Mutating a minibinder against ribose-5-phosphate isomerase B

The target is ribose-5-phosphate isomerase B.

Target sequence: MRVHVGSDHAGLELKDHLLAWLADHGFEGVDHGPFAYDALDDYPVFCLRAAEAVATERAEGRDSLGVVVGGSGNGEQIAANKVRGVRCALAWSEETARLARQHNDATVVSVGGRLHPLEDMTRFVEVFLAEPFSGDERHVRRIEQLATYETGGGLPPLPASARPPAEQG

Starting binder sequence: NRRREYAIRELEEFLRFMEENKDNMSADEAKFHFSRFLLRIEPYLPEEEEAELDDIHYNSFYKSGNDIELFLRSFKRFVERLAQ

Computed backbone of the complex, before any changes:
Amino acid sequence: MRVHVGSDHAGLELKDHLLAWLADHGFEGVDHGPFAYDALDDYPVFCLRAAEAVATERAEGRDSLGVVVGGSGNGEQIAANKVRGVRCALAWSEETARLARQHNDATVVSVGGRLHPLEDMTRFVEVFLAEPFSGDERHVRRIEQLATYETGGGLPPLPASARPPAEQG
Amino acid sequence: NRRREYAIRELEEFLRFMEENKDNMSADEAKFHFSRFLLRIEPYLPEEEEAELDDIHYNSFYKSGNDIELFLRSFKRFVERLAQ
Repeated sequence: MRVHVGSDHAGLELKDHLLAWLADHGFEGVDHGPFAYDALDDYPVFCLRAAEAVATERAEGRDSLGVVVGGSGNGEQIAANKVRGVRCALAWSEETARLARQHNDATVVSVGGRLHPLEDMTRFVEVFLAEPFSGDERHVRRIEQLATYETGGGLPPLPASARPPAEQG
Repeated sequence: NRRREYAIRELEEFLRFMEENKDNMSADEAKFHFSRFLLRIEPYLPEEEEAELDDIHYNSFYKSGNDIELFLRSFKRFVERLAQ
């Protein structure tokens, strides 16, 4: 399985560590940068590339995943989610990493490189990569609603319980 | 000025914390403390000063292999310069 990795300067150490870890654990890691330390670099440059690679390969039927890393992980998550077809979750624990796969079929995980020890962040990624999507109908339905909106199909309809009283029949 | 005074006070307090605790923390713990501090202080510093702190983090805890003494010297110099 290929794993695409991108970061900014704040995530550089984790990115370098993960690429070595991936090679040691039977994954094909692909480095989308940065390739040298630059305190002034911008996370979208590298994170969008990693996320696009995941989206492209999955559209071709490959089982690719991605990792984006920054200071808090928020901006990287936002950037990855701009790529059509990508679902990027933020992981700050083993449980959130596992649920990102089980419930959300997330294809990219974001980790806050300044918020956790290196070993913990590596563990979050390990859990994410190993966990299958559950396939539960409730989660498939919700993912399909997001996909429909993303491709121009509009908002999901309001359930009856959320409609204004004047519209309830 | 209030934001600048706040930033300098936070930098001085963090330096004192690190100096007082250097013998009671591992290099990994020192790195973690500084990593979290960088996120907290970022809104109060101009980009070039924040980049200098990133340089200190990179040079002390990645390039130099978790060198607490290099960190303390570099960070102390930075703080003293800003407090002038």

All structures and outcomes here are computed predictions of the interface, and none has been measured experimentally.

1. The variant L39A, D54A, Y62F is expected to be a much weaker binder than the starting design, which remains the template. In the template, Leu39 packs against target Gly71, Arg114 and Leu115, Asp54 pairs with target Arg114 and hydrogen-bonds to His9, and Tyr62 hydrogen-bonds to target Asp16. The mutations remove nonpolar bulk, a charge and a hydroxyl together, and no reliable bound structure emerges to show which matters most.

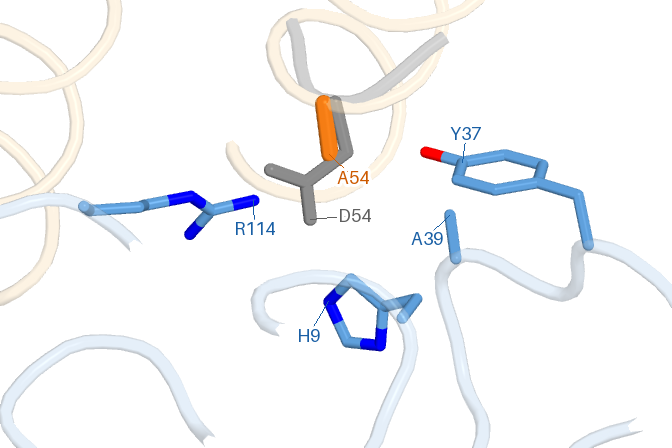
D54A is shown near target His9, Tyr37, Ala39 and Arg114, with the old side chain gray, the new one orange and target residues blue. Here and below, any dashes link polar atoms that lie close in one sampled model; some don't hold up in repeat predictions, and the text doesn't count them.

2. Combining K31Y, E47N and Y62M is predicted to be severely damaging. Tyrosine cannot reproduce the salt bridge from binder Lys31 to target Glu13, and methionine lacks the hydroxyl that Tyr62 offers target Asp16. Asparagine also shortens the side chain resting on target Leu40. The binder's placement is again uncertain, so these explanations are inferences.

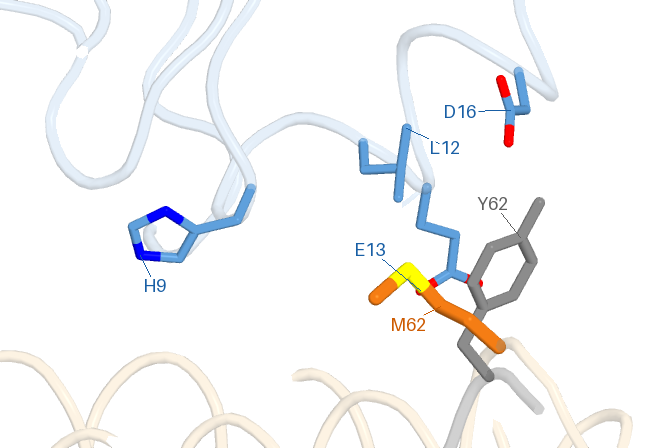
Y62M is shown with target His9, Leu12, Glu13 and Asp16.

3. With R36Q, H57F and F61H, the binder underperforms badly in silico. Binder Arg36 lies against target Leu115, whereas the shorter glutamine only grazes it. Positions 57 and 61 have little contact before or after, and binder Ser35 gains a hydrogen bond to the backbone of target Arg114. These modest changes do not account for so large a decline.

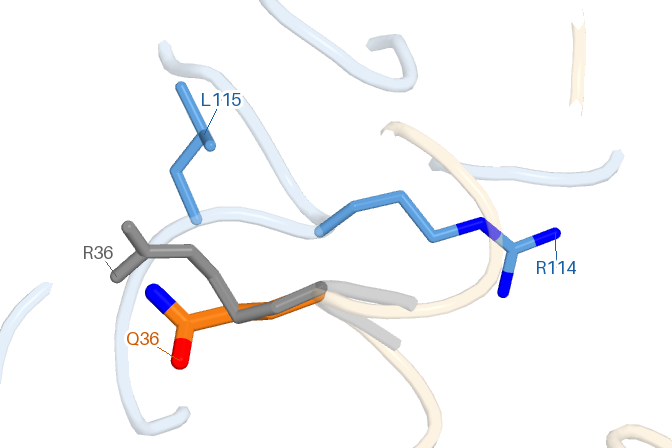
R36Q is shown beside target Arg114 and Leu115.

4. The set K31S, A51L, H57E is computed to be highly unfavorable. Binder Glu57 gains a salt bridge to target Arg114, and Leu51 extends alanine's contact with target Leu40 to Ala39. However, Ser31 no longer reaches target Glu13, and binder Arg36, Glu47 and Asp54 lose packing. The larger leucine may disturb the fit, although its effect cannot be separated from the lost lysine charge.

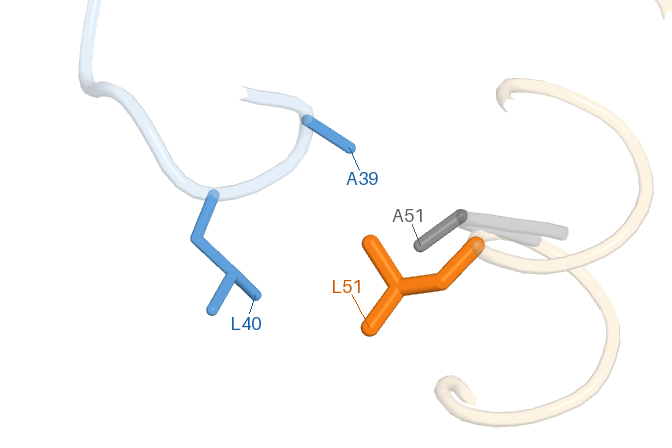
A51L is shown beside target Ala39 and Leu40.

5. The variant K31N, D54Y, Y62H is expected to bind far more weakly. Binder Asn31 hydrogen-bonds to target Glu13, and Tyr54 packs against target His9, Ala39 and Arg114, but neither preserves the original salt bridge. Binder His62 keeps the hydrogen bond to target Asp16. Lost charge pairing or excess bulk at position 54 could be responsible.

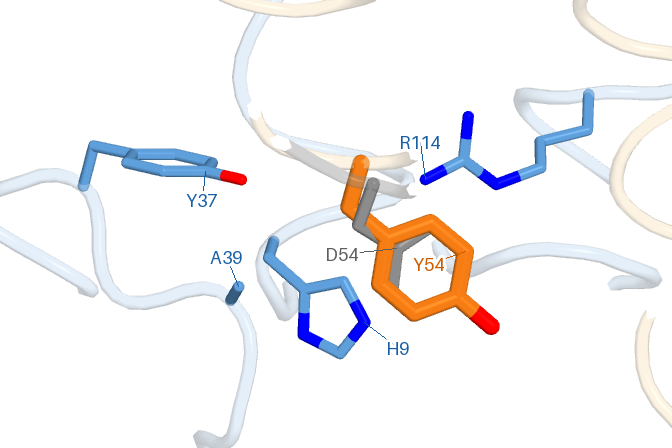
D54Y is shown among target His9, Tyr37, Ala39 and Arg114.

6. Introducing A27P, K31H and Q84R is predicted to be damaging. Binder positions 27 and 84 stay clear of the target, while His31 makes only glancing contact with target Glu13. Histidine is shorter than lysine and mostly neutral, making it a poor partner for a carboxylate. Proline might also affect the binder's second helix.

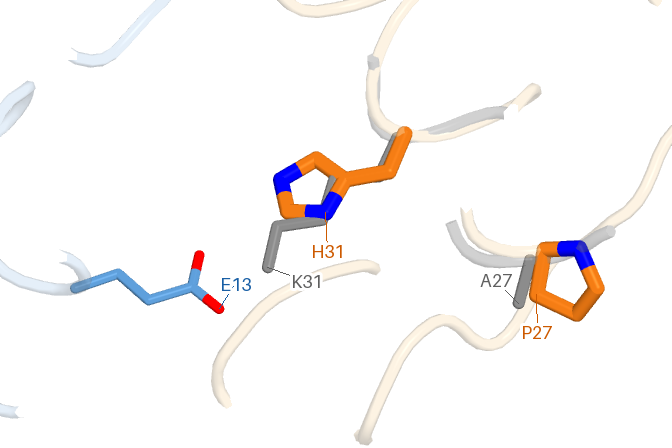
K31H and A27P are shown with target Glu13.

7. The variant F32W, L38W, E47L falls far short of the template in silico. Binder Trp32 covers target Leu115, His116 and Pro117 as phenylalanine does, Trp38 increases contact with target Arg114, and Leu47 still meets target Leu40. Elsewhere, binder Arg36 loses its packing on target Leu115, and Asp54 trades its hydrogen bond to target His9 for one to Tyr37. The bulky rings may displace their neighbors.

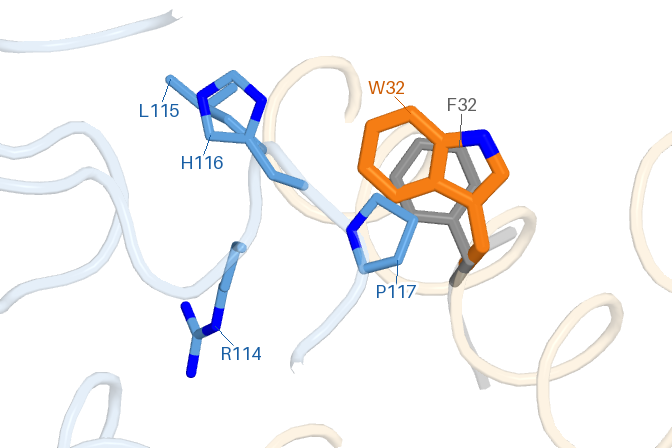
F32W is shown against target Arg114, Leu115, His116 and Pro117.

8. The combination F32L, D54S, N66Y is expected to be a stronger binder and becomes the template. Binder Leu32 covers the same target residues as phenylalanine with a smaller side chain. Ser54 gives up the links to target His9 and Arg114 but keeps a backbone hydrogen bond to Tyr37 and adds another hydrogen bond there. Binder Ser35 bonds to the backbone of target Arg114, while Tyr66 has no persistent contact. No single mutation can be credited, but the Asp54 salt bridge appears dispensable in this setting.

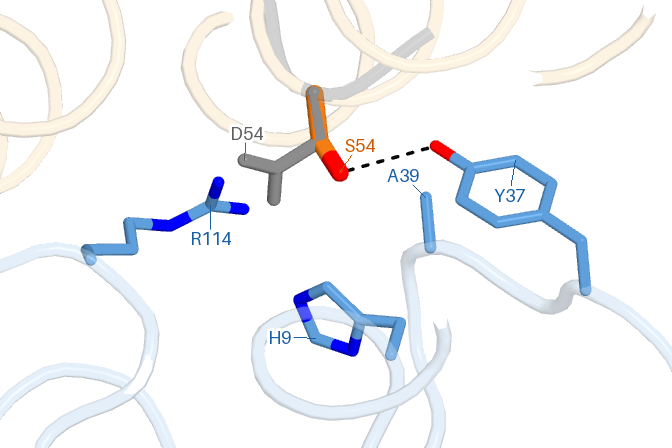
D54S is shown near target His9, Tyr37, Ala39 and Arg114.

9. Together, A51V, Y58L and Y62L are computed to be strongly unfavorable. Binder Val51 adds contact with target Ala39, and Leu58 still touches target Tyr37, yet binder Ser54 and Asp55 lose hydrogen bonds to that tyrosine. Leu62 retains contact with target Glu13 but loses Leu12 and the bond to Asp16. A branched residue at 51 and the missing aromatic rings may change how the third helix sits.

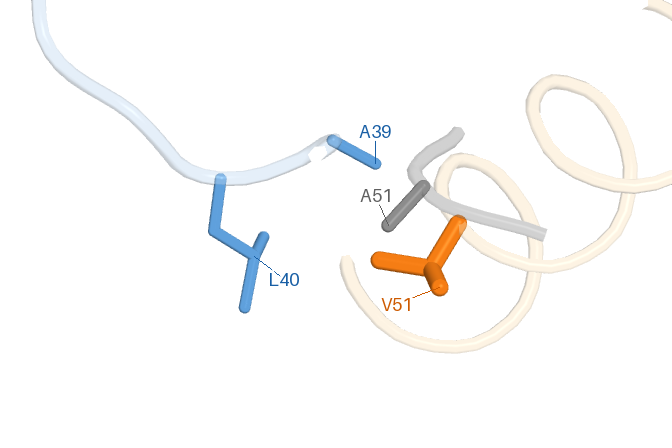
A51V is shown beside target Ala39 and Leu40.

10. The mutations D55T, H57E and S64G are predicted to be advantageous and are carried forward as the new template. Where histidine only brushes target Arg114, Glu57 forms a salt bridge. Binder Glu50 and Ser54 now engage that arginine too, plausibly complementing its positive charge, although Ser35 loses its bond to the arginine's backbone. Ser54 and Thr55 keep only their backbone hydrogen bonds to target Tyr37, and position 64 stays off the interface. H57E also occurs in variant 4, so it does not guarantee improvement.

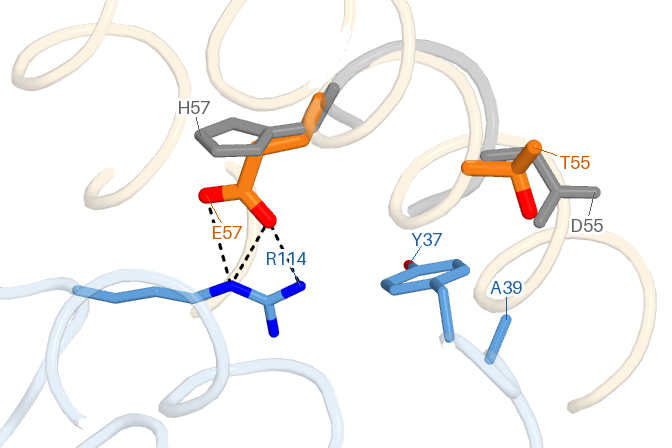
D55T and H57E are shown with target Tyr37, Ala39 and Arg114.

11. The variant S35W, R36Y, Y62K underperforms by a wide margin in silico. Binder Trp35 reaches beyond target Arg114 to Gly71, Ser72 and Leu115, but Tyr36 loses the hydrogen bond that the template's Arg36 makes to the Leu115 backbone. Binder Lys62 scarcely meets target Glu13 despite their opposite charges. The binder shifts, and its Leu32 leaves target His116 and Pro117, suggesting that tryptophan is too large for serine's place.

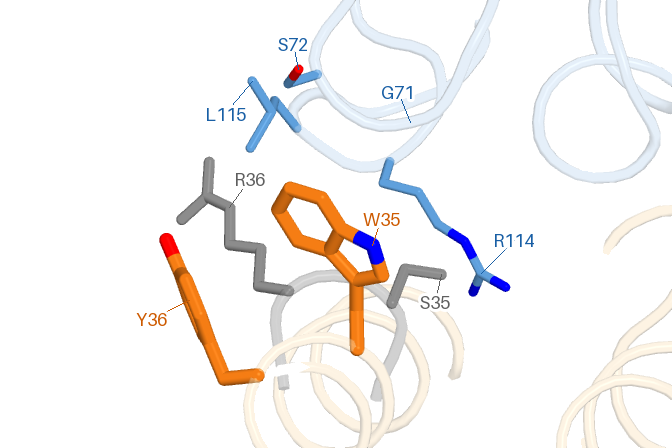
S35W and R36Y are shown with target Gly71, Ser72, Arg114 and Leu115.

12. A much weaker binder is expected from L39T, A51Y and Y58I. Binder Thr39, shorter and more polar than leucine, keeps target Leu115 but loses Gly71 and Arg114. Ile58 still meets target Tyr37. Tyr51 adds target Ala39, while binder Glu47 loses target Leu40 and Leu32 loses target Leu115. As in variants 4 and 9, enlarging Ala51 accompanies lost contacts elsewhere, hinting at limited room.

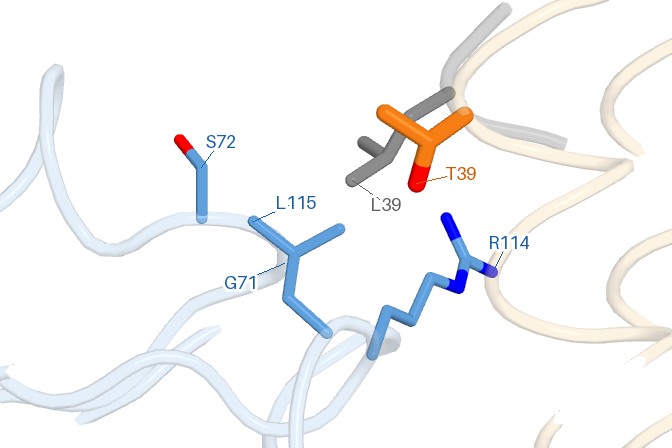
L39T is shown with target Gly71, Ser72, Arg114 and Leu115.

13. The set S35G, R36V, E50M is computed to be unfavorable. Binder Gly35 and Val36 are too short to maintain the packing on target Arg114 and Leu115, and neutral Met50 forfeits the salt bridge to Arg114. Binder Leu32 loses target Pro117, and Tyr66, which in the current template packs against and hydrogen-bonds to target Glu13, disengages. Glycine and valine may also destabilize the helix.

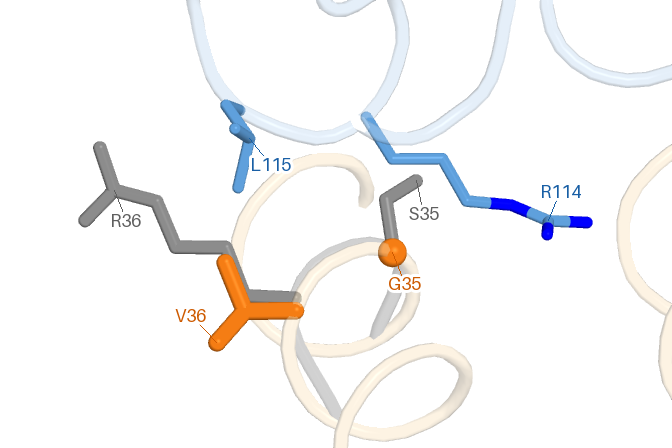
R36V and S35G are shown beside target Arg114 and Leu115.

14. Making L32H, E50A and S54R is predicted to be very damaging. The more polar His32 abandons target Leu115, His116 and Pro117, and binder Arg36 also loses Leu115. Ala50 cannot pair with target Arg114. Binder Arg54 gains contacts with target His9 and Ala39 but brings a positive charge close to Arg114, and the likely repulsion may compound the other losses.

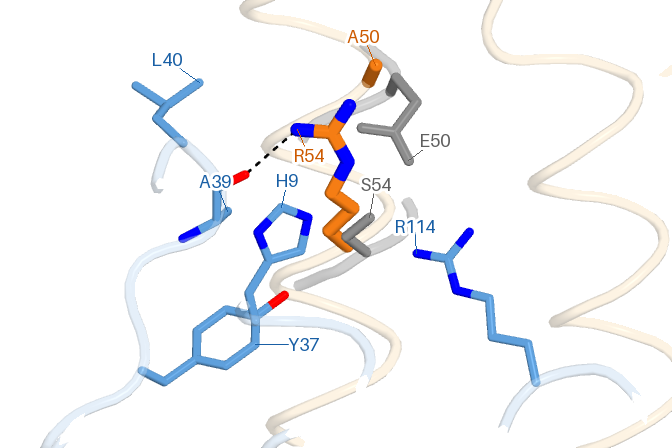
S54R and E50A are shown with target His9, Tyr37, Ala39, Leu40 and Arg114.

15. The variant R36Q, L38I, Y62W underperforms the template in silico. Binder Gln36 keeps the hydrogen bond to the backbone of target Leu115, but both it and Leu32 lose their packing on that residue. Ile38 meets target Arg114 as leucine does. Trp62 exchanges target Leu12 and Asp16 for Ala10 and Tyr37 and hydrogen-bonds to Glu13. The new contacts apparently do not compensate for those lost.

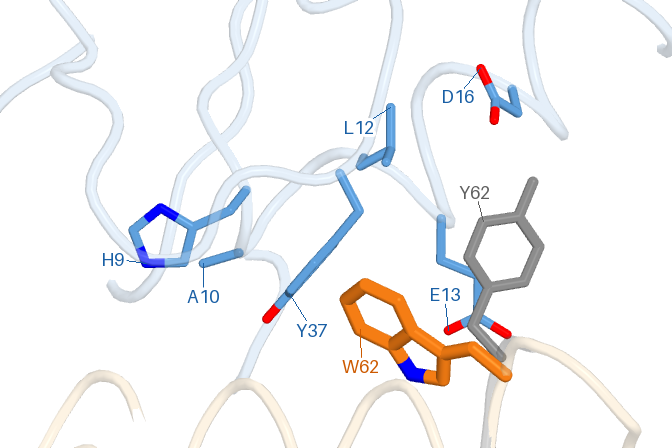
Y62W is shown with target His9, Ala10, Leu12, Glu13, Asp16 and Tyr37.

The best design overall is variant 10, which carries F32L, D54S, D55T, H57E, S64G and N66Y. Its interface is modelled with confidence, and it is expected to bind more strongly than the starting design.

Final binder sequence: NRRREYAIRELEEFLRFMEENKDNMSADEAKLHFSRFLLRIEPYLPEEEEAELSTIEYNSFYKGGYDIELFLRSFKRFVERLAQ

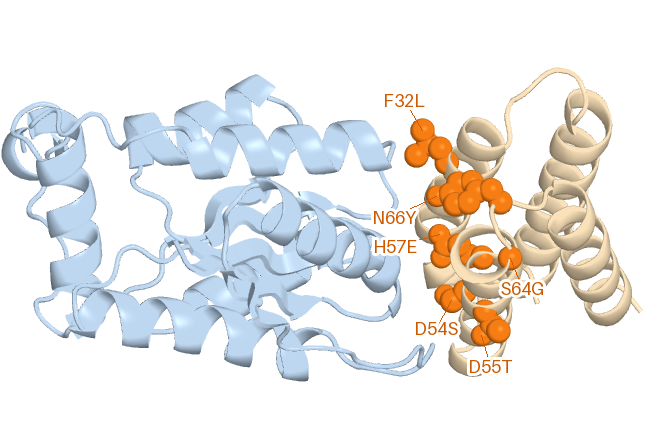
The final complex is shown with the target pale blue, the binder pale orange and side chains that differ from the start as orange spheres.

Because every variant combines mutations, preferences at single positions are inferences. On the binder's second helix, the predictions favor leucine at 32, 38 and 39, a small serine at 35 and a long arginine at 36, together covering the target loop from Arg114 to Pro117. On the third helix, they favor Glu50, Glu57 and a small, polar Ser54 around target Arg114. Binder Glu47 and a compact Ala51 meet target Leu40, while Thr55 and Tyr58 hold target Tyr37. Tyr62 supplies both a ring for packing and a hydroxyl for target Asp16, with Tyr66 alongside at target Glu13.

The predictions disfavor positive charge near target Arg114, added bulk at binder positions 35, 51 and 54, and shorter side chains at 36 and 39. Every variant replacing binder Tyr58, Tyr62 or Lys31 also underperforms in silico, although Lys31 is not among the final design's main contacts. Larger side chains often add local contacts while others are lost, so each mutation is best judged across the whole interface.